User: The target is a putative dioxygenase: MFSHVTVGVSDLARAGRFYDALLQPLGLRQRQTQPDGGPPSLCWVRAGTSLPRFFAYMPFNGRPPSPGNGAMVAFLAETSEQVDQAHAAGLAAGGSDEGAPGPRERYGPGYYGAYLRDPDGNKLHVVHRSGPAAAG

The starting binder is: SRAEDDAEFAAFMAAFKGLSKRQQTLALKAEAGYYADQGNKRMTELGKQTMRETLGMSDAEIKRLLQ

Co-folded model of the target and the binder:
């Protein structure tokens, strides 16, 4: 479905520490990027794969990032324990809490998720889908 | 470097202290696992020492957590 998803960040070293901490419990690892004449960026993929990719990048126009109202990237977790771990790791790495891990009854049984923002205010979701929620 | 690791750990601890006990346990698991994956024994052991001293975890509990 996606080739990649990109969020704007204002400090790559800070974003790197945050997303390494958030995404490591989910089995995602930094992928080396090559200079391409575009803005500096960092990239994560599932270990052993090439796609899809998540990028954090310095905005293309050189201005500070502006998180989109209503925009949210949702990362899939393999277990609810991974949701708990990613949320706690993100908070300890400079994120802010937007909804503690738990069942999201509004979305039906088997939907377990957490919400947070990265240090630039980009809203994020981490979700595990089991049973009915995995099937849609 | 050692100085960069120490600065990053200090920032981690500042955010960590504001978390619930359960969140603290999970954050330390992730932190220690991260440094263990890098082969950074000093920072791995610092994380385990924090589990013992700050969270009161036994060696058996730490082993179970990090398996």
């Amino acid at each position: 479905m996606f080739s990649h998803v990109t969020v704007g960040v204002s400090d790559l070293a800070r974003a790197g520490r945050f997303y390494d901490a958030l995404l490591q419990p989910l089995g995602l690892r930094q992928r080396q990027t090559q200079p391409d004449g575009g803005p500096p960026s960092l990239c994560w993929v599932r270990a052993g794969t090439s796609l899809p990719r998540f990028f954090a990048y310095m905005p293309f126009n050189g201005r500070p990032p502006s998180p989109g109202n209503g925009a949210m990237v949702a990362f899939l977790a393999e277990t609810s324990e991974q949701v708990d771990q990613a949320h706690a790791a993100g908070l300890a790495a400079g994120g802010s809490d937007e909804g503690a891990p738990g069942p999201r009854e509004r979305y039906g049984p088997g939907y377990y998720g957490a919400y947070l923002r990265d240090p630039d205010g980009n809203k994020l979701h981490v979700v595990h889908r089991s049973g009915p929620a995995a099937a849609g | 470097s050692r100085a960069e690791d120490d600065a990053e750990f200090a920032a981690f601890m500042a955010a960590f202290k504001g978390l619930s006990k359960r969140q603290q346990t999970l954050a330390l698991k992730a932190e220690a696992g991260y440094y263990a994956d890098q082969g950074n024994k000093r920072m791995t052991e610092l994380g385990k020492q924090t589990m013992r001293e700050t969270l009161g975890m036994s060696d058996a509990e730490i082993k179970r957590l990090l398996q």

Model: Every structure and outcome here is a computed view of the interface, not a laboratory measurement.

User: What does valine in place of the binder's Thr44 do?

Model: It is predicted to be advantageous, and this variant becomes the incumbent. Neither side chain, on helix 3, keeps contact with the target. Elsewhere, binder Lys29 gains a salt bridge to target Glu81, and binder Tyr34 a hydrogen bond to target Asp20, so the benefit is presumably indirect.

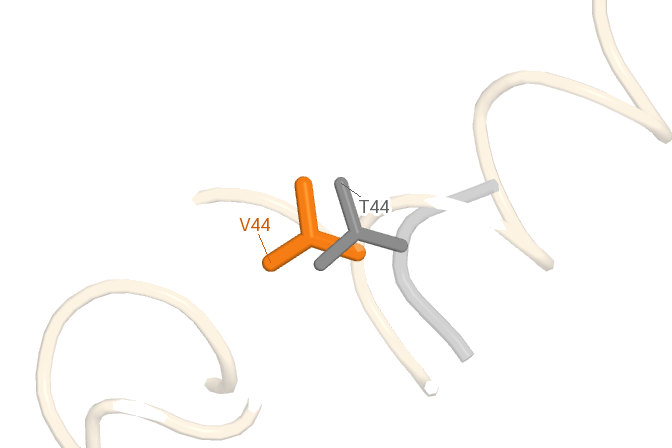
Valine (orange) replaces Thr44 (gray), with no target residue (blue in the close-ups) near enough to draw. Only one of the repeated predictions is pictured each time, with dashes for its possible hydrogen bonds; the text follows the consensus of the predictions, so the two can differ.

User: And asparagine in place of Ala15, with phenylalanine in place of Glu31?

Model: The pair is predicted to boost binding greatly, and both carry forward. On helix 1, Asn15 keeps alanine's contact with target Ala92 and adds a hydrogen bond to its backbone. Position 31, on helix 2, has no lasting target contact before or after. The new bond is a plausible contributor, but neither substitution can take the credit alone.

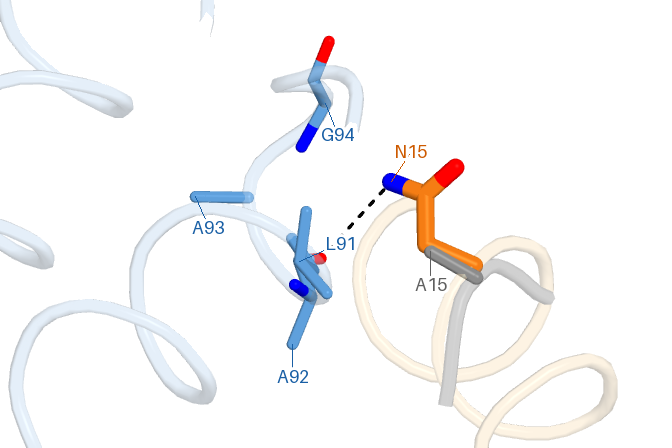
Asparagine replaces Ala15 beside target Leu91, Ala92, Ala93 and Gly94.

User: What about proline in place of Leu19?

Model: This is a far poorer predicted binder, so the incumbent stays. Leu19 sits in a binder loop against target Leu91, while the variant has no reliable placement on the target. Proline may remove that hydrophobic contact and also constrain the loop.

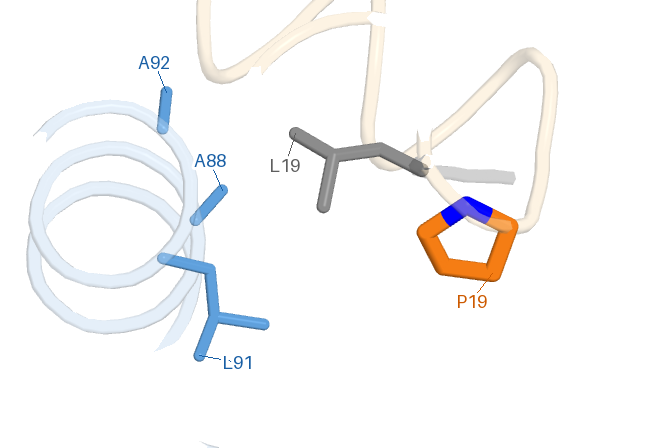
Proline replaces Leu19, overlaid on the earlier pose near target Ala88, Leu91 and Ala92.

User: How does leucine in place of Tyr34 fare?

Model: It gives a better predicted binder and the new incumbent. On helix 2, leucine gives up tyrosine's hydrogen bond to target Asp20 but still rests against target Asp20 and Gln24. Binder Gln23 gains contact with target Ala88, while binder Leu19 loses target Ala92. A compact nonpolar side chain may fit here well enough to outweigh the lost bond.

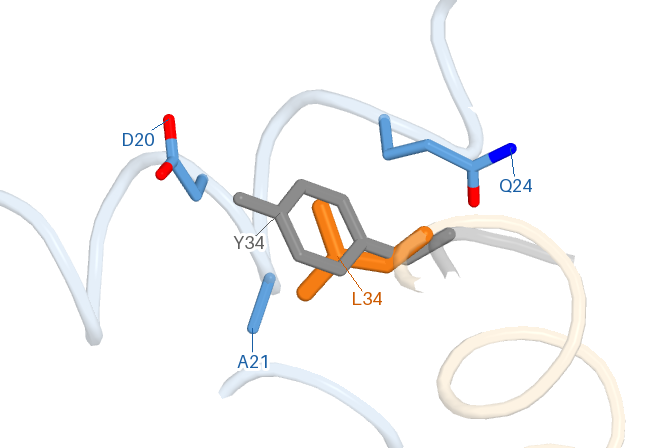
Leucine replaces Tyr34 next to target Asp20, Ala21 and Gln24.

User: Glutamate in place of Ala27?

Model: That is predicted to be severely damaging, and alanine stays. Ala27, on helix 2, lies against target Ala88, and with glutamate no dependable bound arrangement emerges. Such a close approach probably leaves little room for a longer, charged side chain.

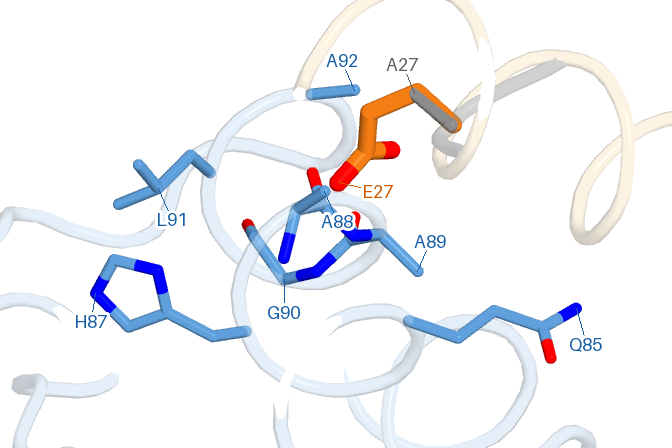
Glutamate replaces Ala27, overlaid on the earlier pose near target Gln85, Ala88 and Ala89.

User: What happens with tyrosine in place of Phe12?

Model: It is predicted to be tolerated, with no clear gain, so the incumbent keeps phenylalanine. Either ring reaches from helix 1 to target Ala92, which binder Leu19 also touches again in this variant. The added hydroxyl seems to matter little.

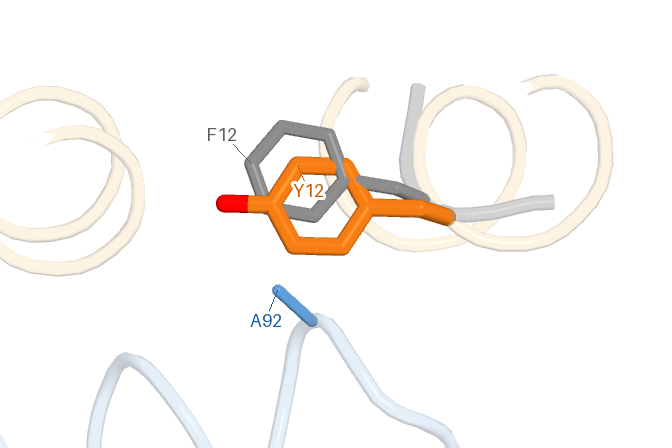
Tyrosine replaces Phe12 beside target Ala92.

User: And glycine in place of Ala11?

Model: Predicted binding is about the same, and the incumbent stands. Both residues only graze target Ala92 from helix 1, which may be why the methyl group is dispensable. Binder Gln23 loses its contact with target Ala88 at no evident cost.

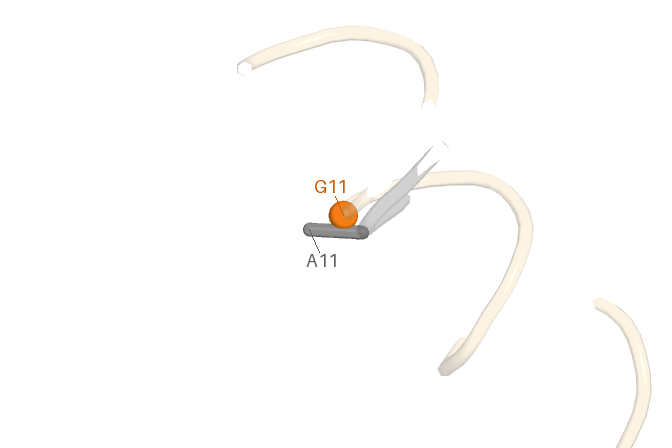
Glycine replaces Ala11, with no target residue near enough to draw.

User: Tyrosine in place of Asn15?

Model: It is predicted to diminish binding sharply, so asparagine remains. The packing and backbone hydrogen bond at target Ala92 disappear, and tyrosine finds no steady partner. The binder shifts, and its Gln23 leaves target Ala88. The ring is probably too bulky for the space asparagine occupies.

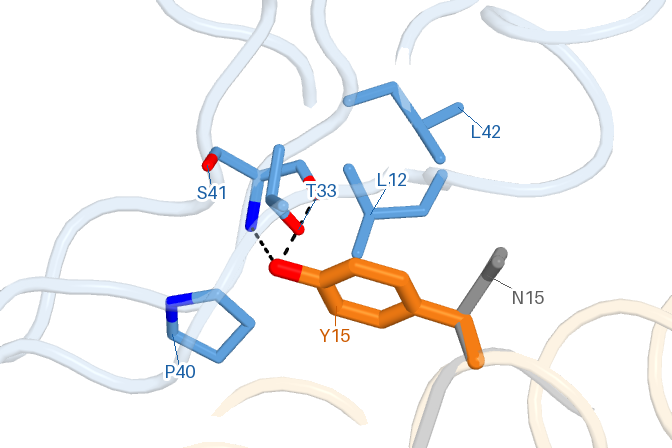
Tyrosine replaces Asn15, with the old binder overlaid on the new pose near target Leu12, Thr33 and Pro40.

User: What about alanine in place of Leu26, together with tyrosine in place of Leu34?

Model: The combination is a much poorer predicted binder, and neither is kept. On helix 2, Leu26 lies against target Asp84 and Gln85, whereas alanine only brushes them and target Ala88. Tyr34 recovers its hydrogen bond to target Asp20, and binder Gln23 loses target Ala88. Tyrosine already ranks below leucine at position 34. Thinner packing at 26 may add to the cost, though that substitution is not seen alone.

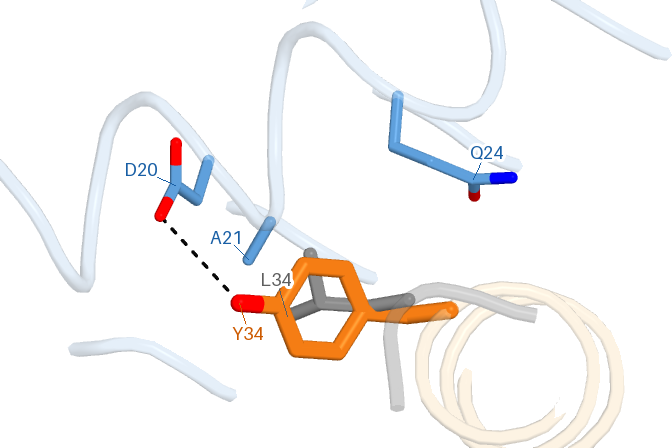
Tyrosine replaces Leu34 beside target Asp20, Ala21 and Gln24.

User: How about lysine in place of Leu19?

Model: Lysine is predicted to be highly damaging, and the incumbent holds. Leucine touches target Leu91, but the variant cannot be placed with confidence. Since proline also fares badly, this loop position appears to need leucine's kind of hydrophobic packing, which a charged side chain supplies poorly.

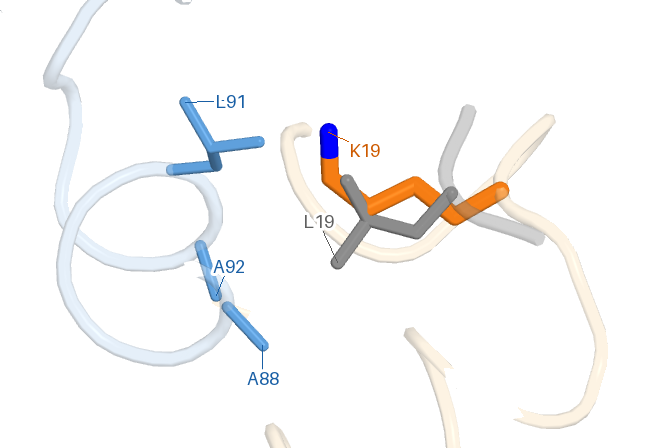
Lysine replaces Leu19, overlaid on the earlier pose near target Ala88, Leu91 and Ala92.

User: Valine in place of Phe12?

Model: This substitution is predicted to diminish binding and is dropped. Valine contacts target Arg17 instead of Ala92, and binder Ala11 also meets that arginine. Binder Asn15 rearranges its hydrogen bonding along the backbone of target Leu91 and Ala92, and binder Ala27 loses target Ala88. Valine seems too short to fill the ring's place.

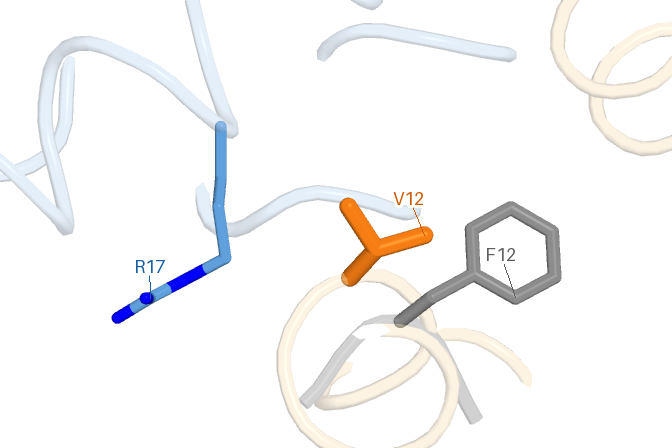
Valine replaces Phe12, with the old binder overlaid on the new pose near target Arg17.

User: What does glutamate in place of Leu34 do?

Model: It makes a poorer predicted binder, so leucine stays. Glutamate still lies against target Asp20 and Gln24, but brings a negative charge close to the aspartate, making repulsion the likely cause. Meanwhile, binder Leu19 regains target Ala92 and binder Gln23 loses target Ala88.

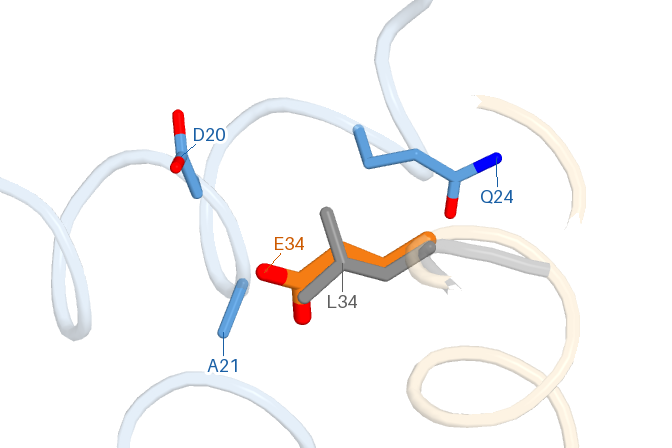
Glutamate replaces Leu34 next to target Asp20, Ala21 and Gln24.

User: And tryptophan in place of Phe12, with phenylalanine in place of Asn15?

Model: Together they are predicted to be very damaging, and neither carries forward. Both original residues contact target Ala92, and the variant has no trustworthy pose. Two larger side chains may crowd that spot, and phenylalanine lacks asparagine's hydrogen-bonding amide, but their effects cannot be separated.

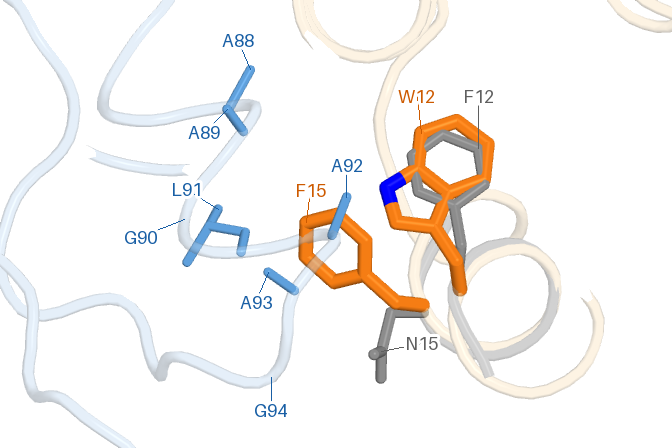
Tryptophan replaces Phe12 and phenylalanine replaces Asn15, overlaid on the earlier pose along target Ala88 to Gly94.

User: Glutamate in place of Phe12, plus serine in place of Lys29?

Model: These are predicted to diminish binding greatly, leaving the incumbent unchanged. Position 12 trades target Ala92 for Arg17, and binder Glu8 loses its salt bridge to that arginine. Binder Asn15 moves its hydrogen bond to the backbone of target Leu91, while binder Ala11 meets target Arg17 and binder Ala14 forms a backbone hydrogen bond with target Ala92. On helix 2, serine scarcely reaches target Gln85, where lysine rests. Either substitution, or both, could be responsible.

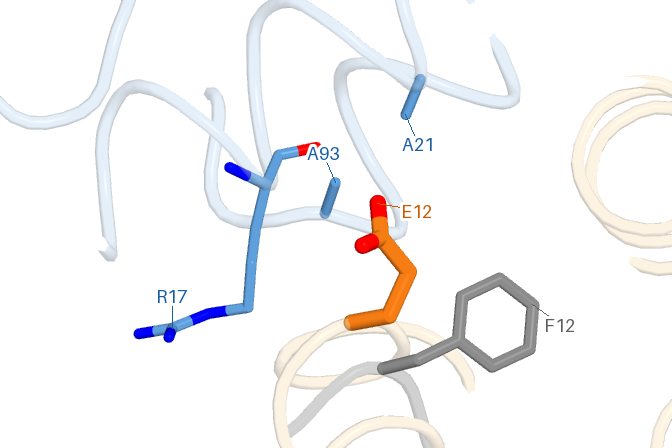
Glutamate replaces Phe12, with the old binder overlaid on the new pose near target Arg17, Ala21 and Ala93.

User: What about glutamate in place of Asp37?

Model: It is predicted to be tolerated, without displacing the incumbent. Asp37, on helix 2, forms a salt bridge with target Arg29, whereas glutamate holds no steady contact and the binder sits differently. The contacts do not explain why this costs so little.

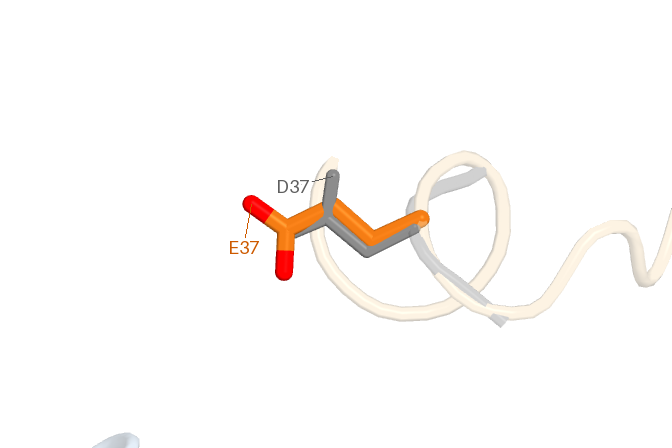
Glutamate replaces Asp37, with the old binder overlaid on the new pose and no target residue near enough to draw.

User: Tryptophan in place of Asn15?

Model: The result is a far poorer predicted binder, and asparagine is retained. Where asparagine hydrogen-bonds to the backbone of target Ala92, tryptophan yields no convincing complex. As with tyrosine, a large ring probably does not fit.

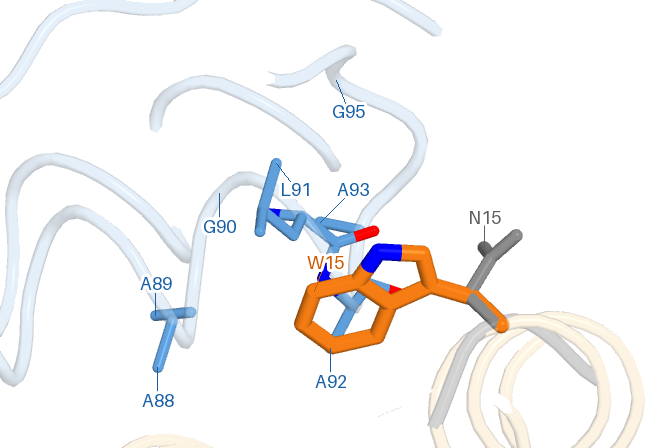
Tryptophan replaces Asn15, overlaid on the earlier pose near target Leu91, Ala92 and Ala93.

User: Which design ranks highest overall?

Model: The incumbent carrying Asn15, Phe31, Leu34 and Val44 is a far better predicted binder than the start, with a confidently modelled interface. Its sequence is: SRAEDDAEFAAFMANFKGLSKRQQTLALKAFAGLYADQGNKRMVELGKQTMRETLGMSDAEIKRLLQ

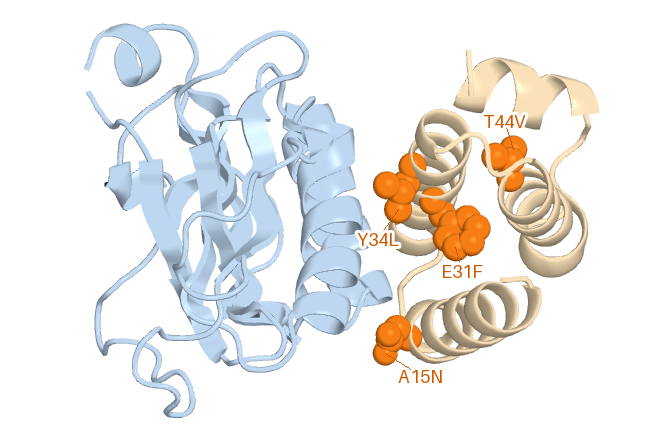
The whole complex shows the target in pale blue and the binder in pale orange, with side chains that differ from the start as orange spheres.

User: What does this target want from a binder?

Model: The predictions favor a close fit along the target helix from Asp84 to Ala92. On the binder, that means phenylalanine or tyrosine at 12 and asparagine at 15 against target Ala92, leucine at 19 against target Leu91, and a small residue at 27 against target Ala88. Binder Gln23, Leu26, Lys29 and Ala30 extend this packing, though none is varied alone. Beside target Asp20 and Gln24, binder position 34 does better with leucine than with tyrosine or glutamate.

Modelled salt bridges join binder Glu8, Arg22 and Asp37 to target Arg17, Asp84 and Arg29, respectively, although the last appears dispensable. The predictions disfavor aromatic rings at binder position 15, proline or lysine at 19, valine at 12, and glutamate at 27 or 34.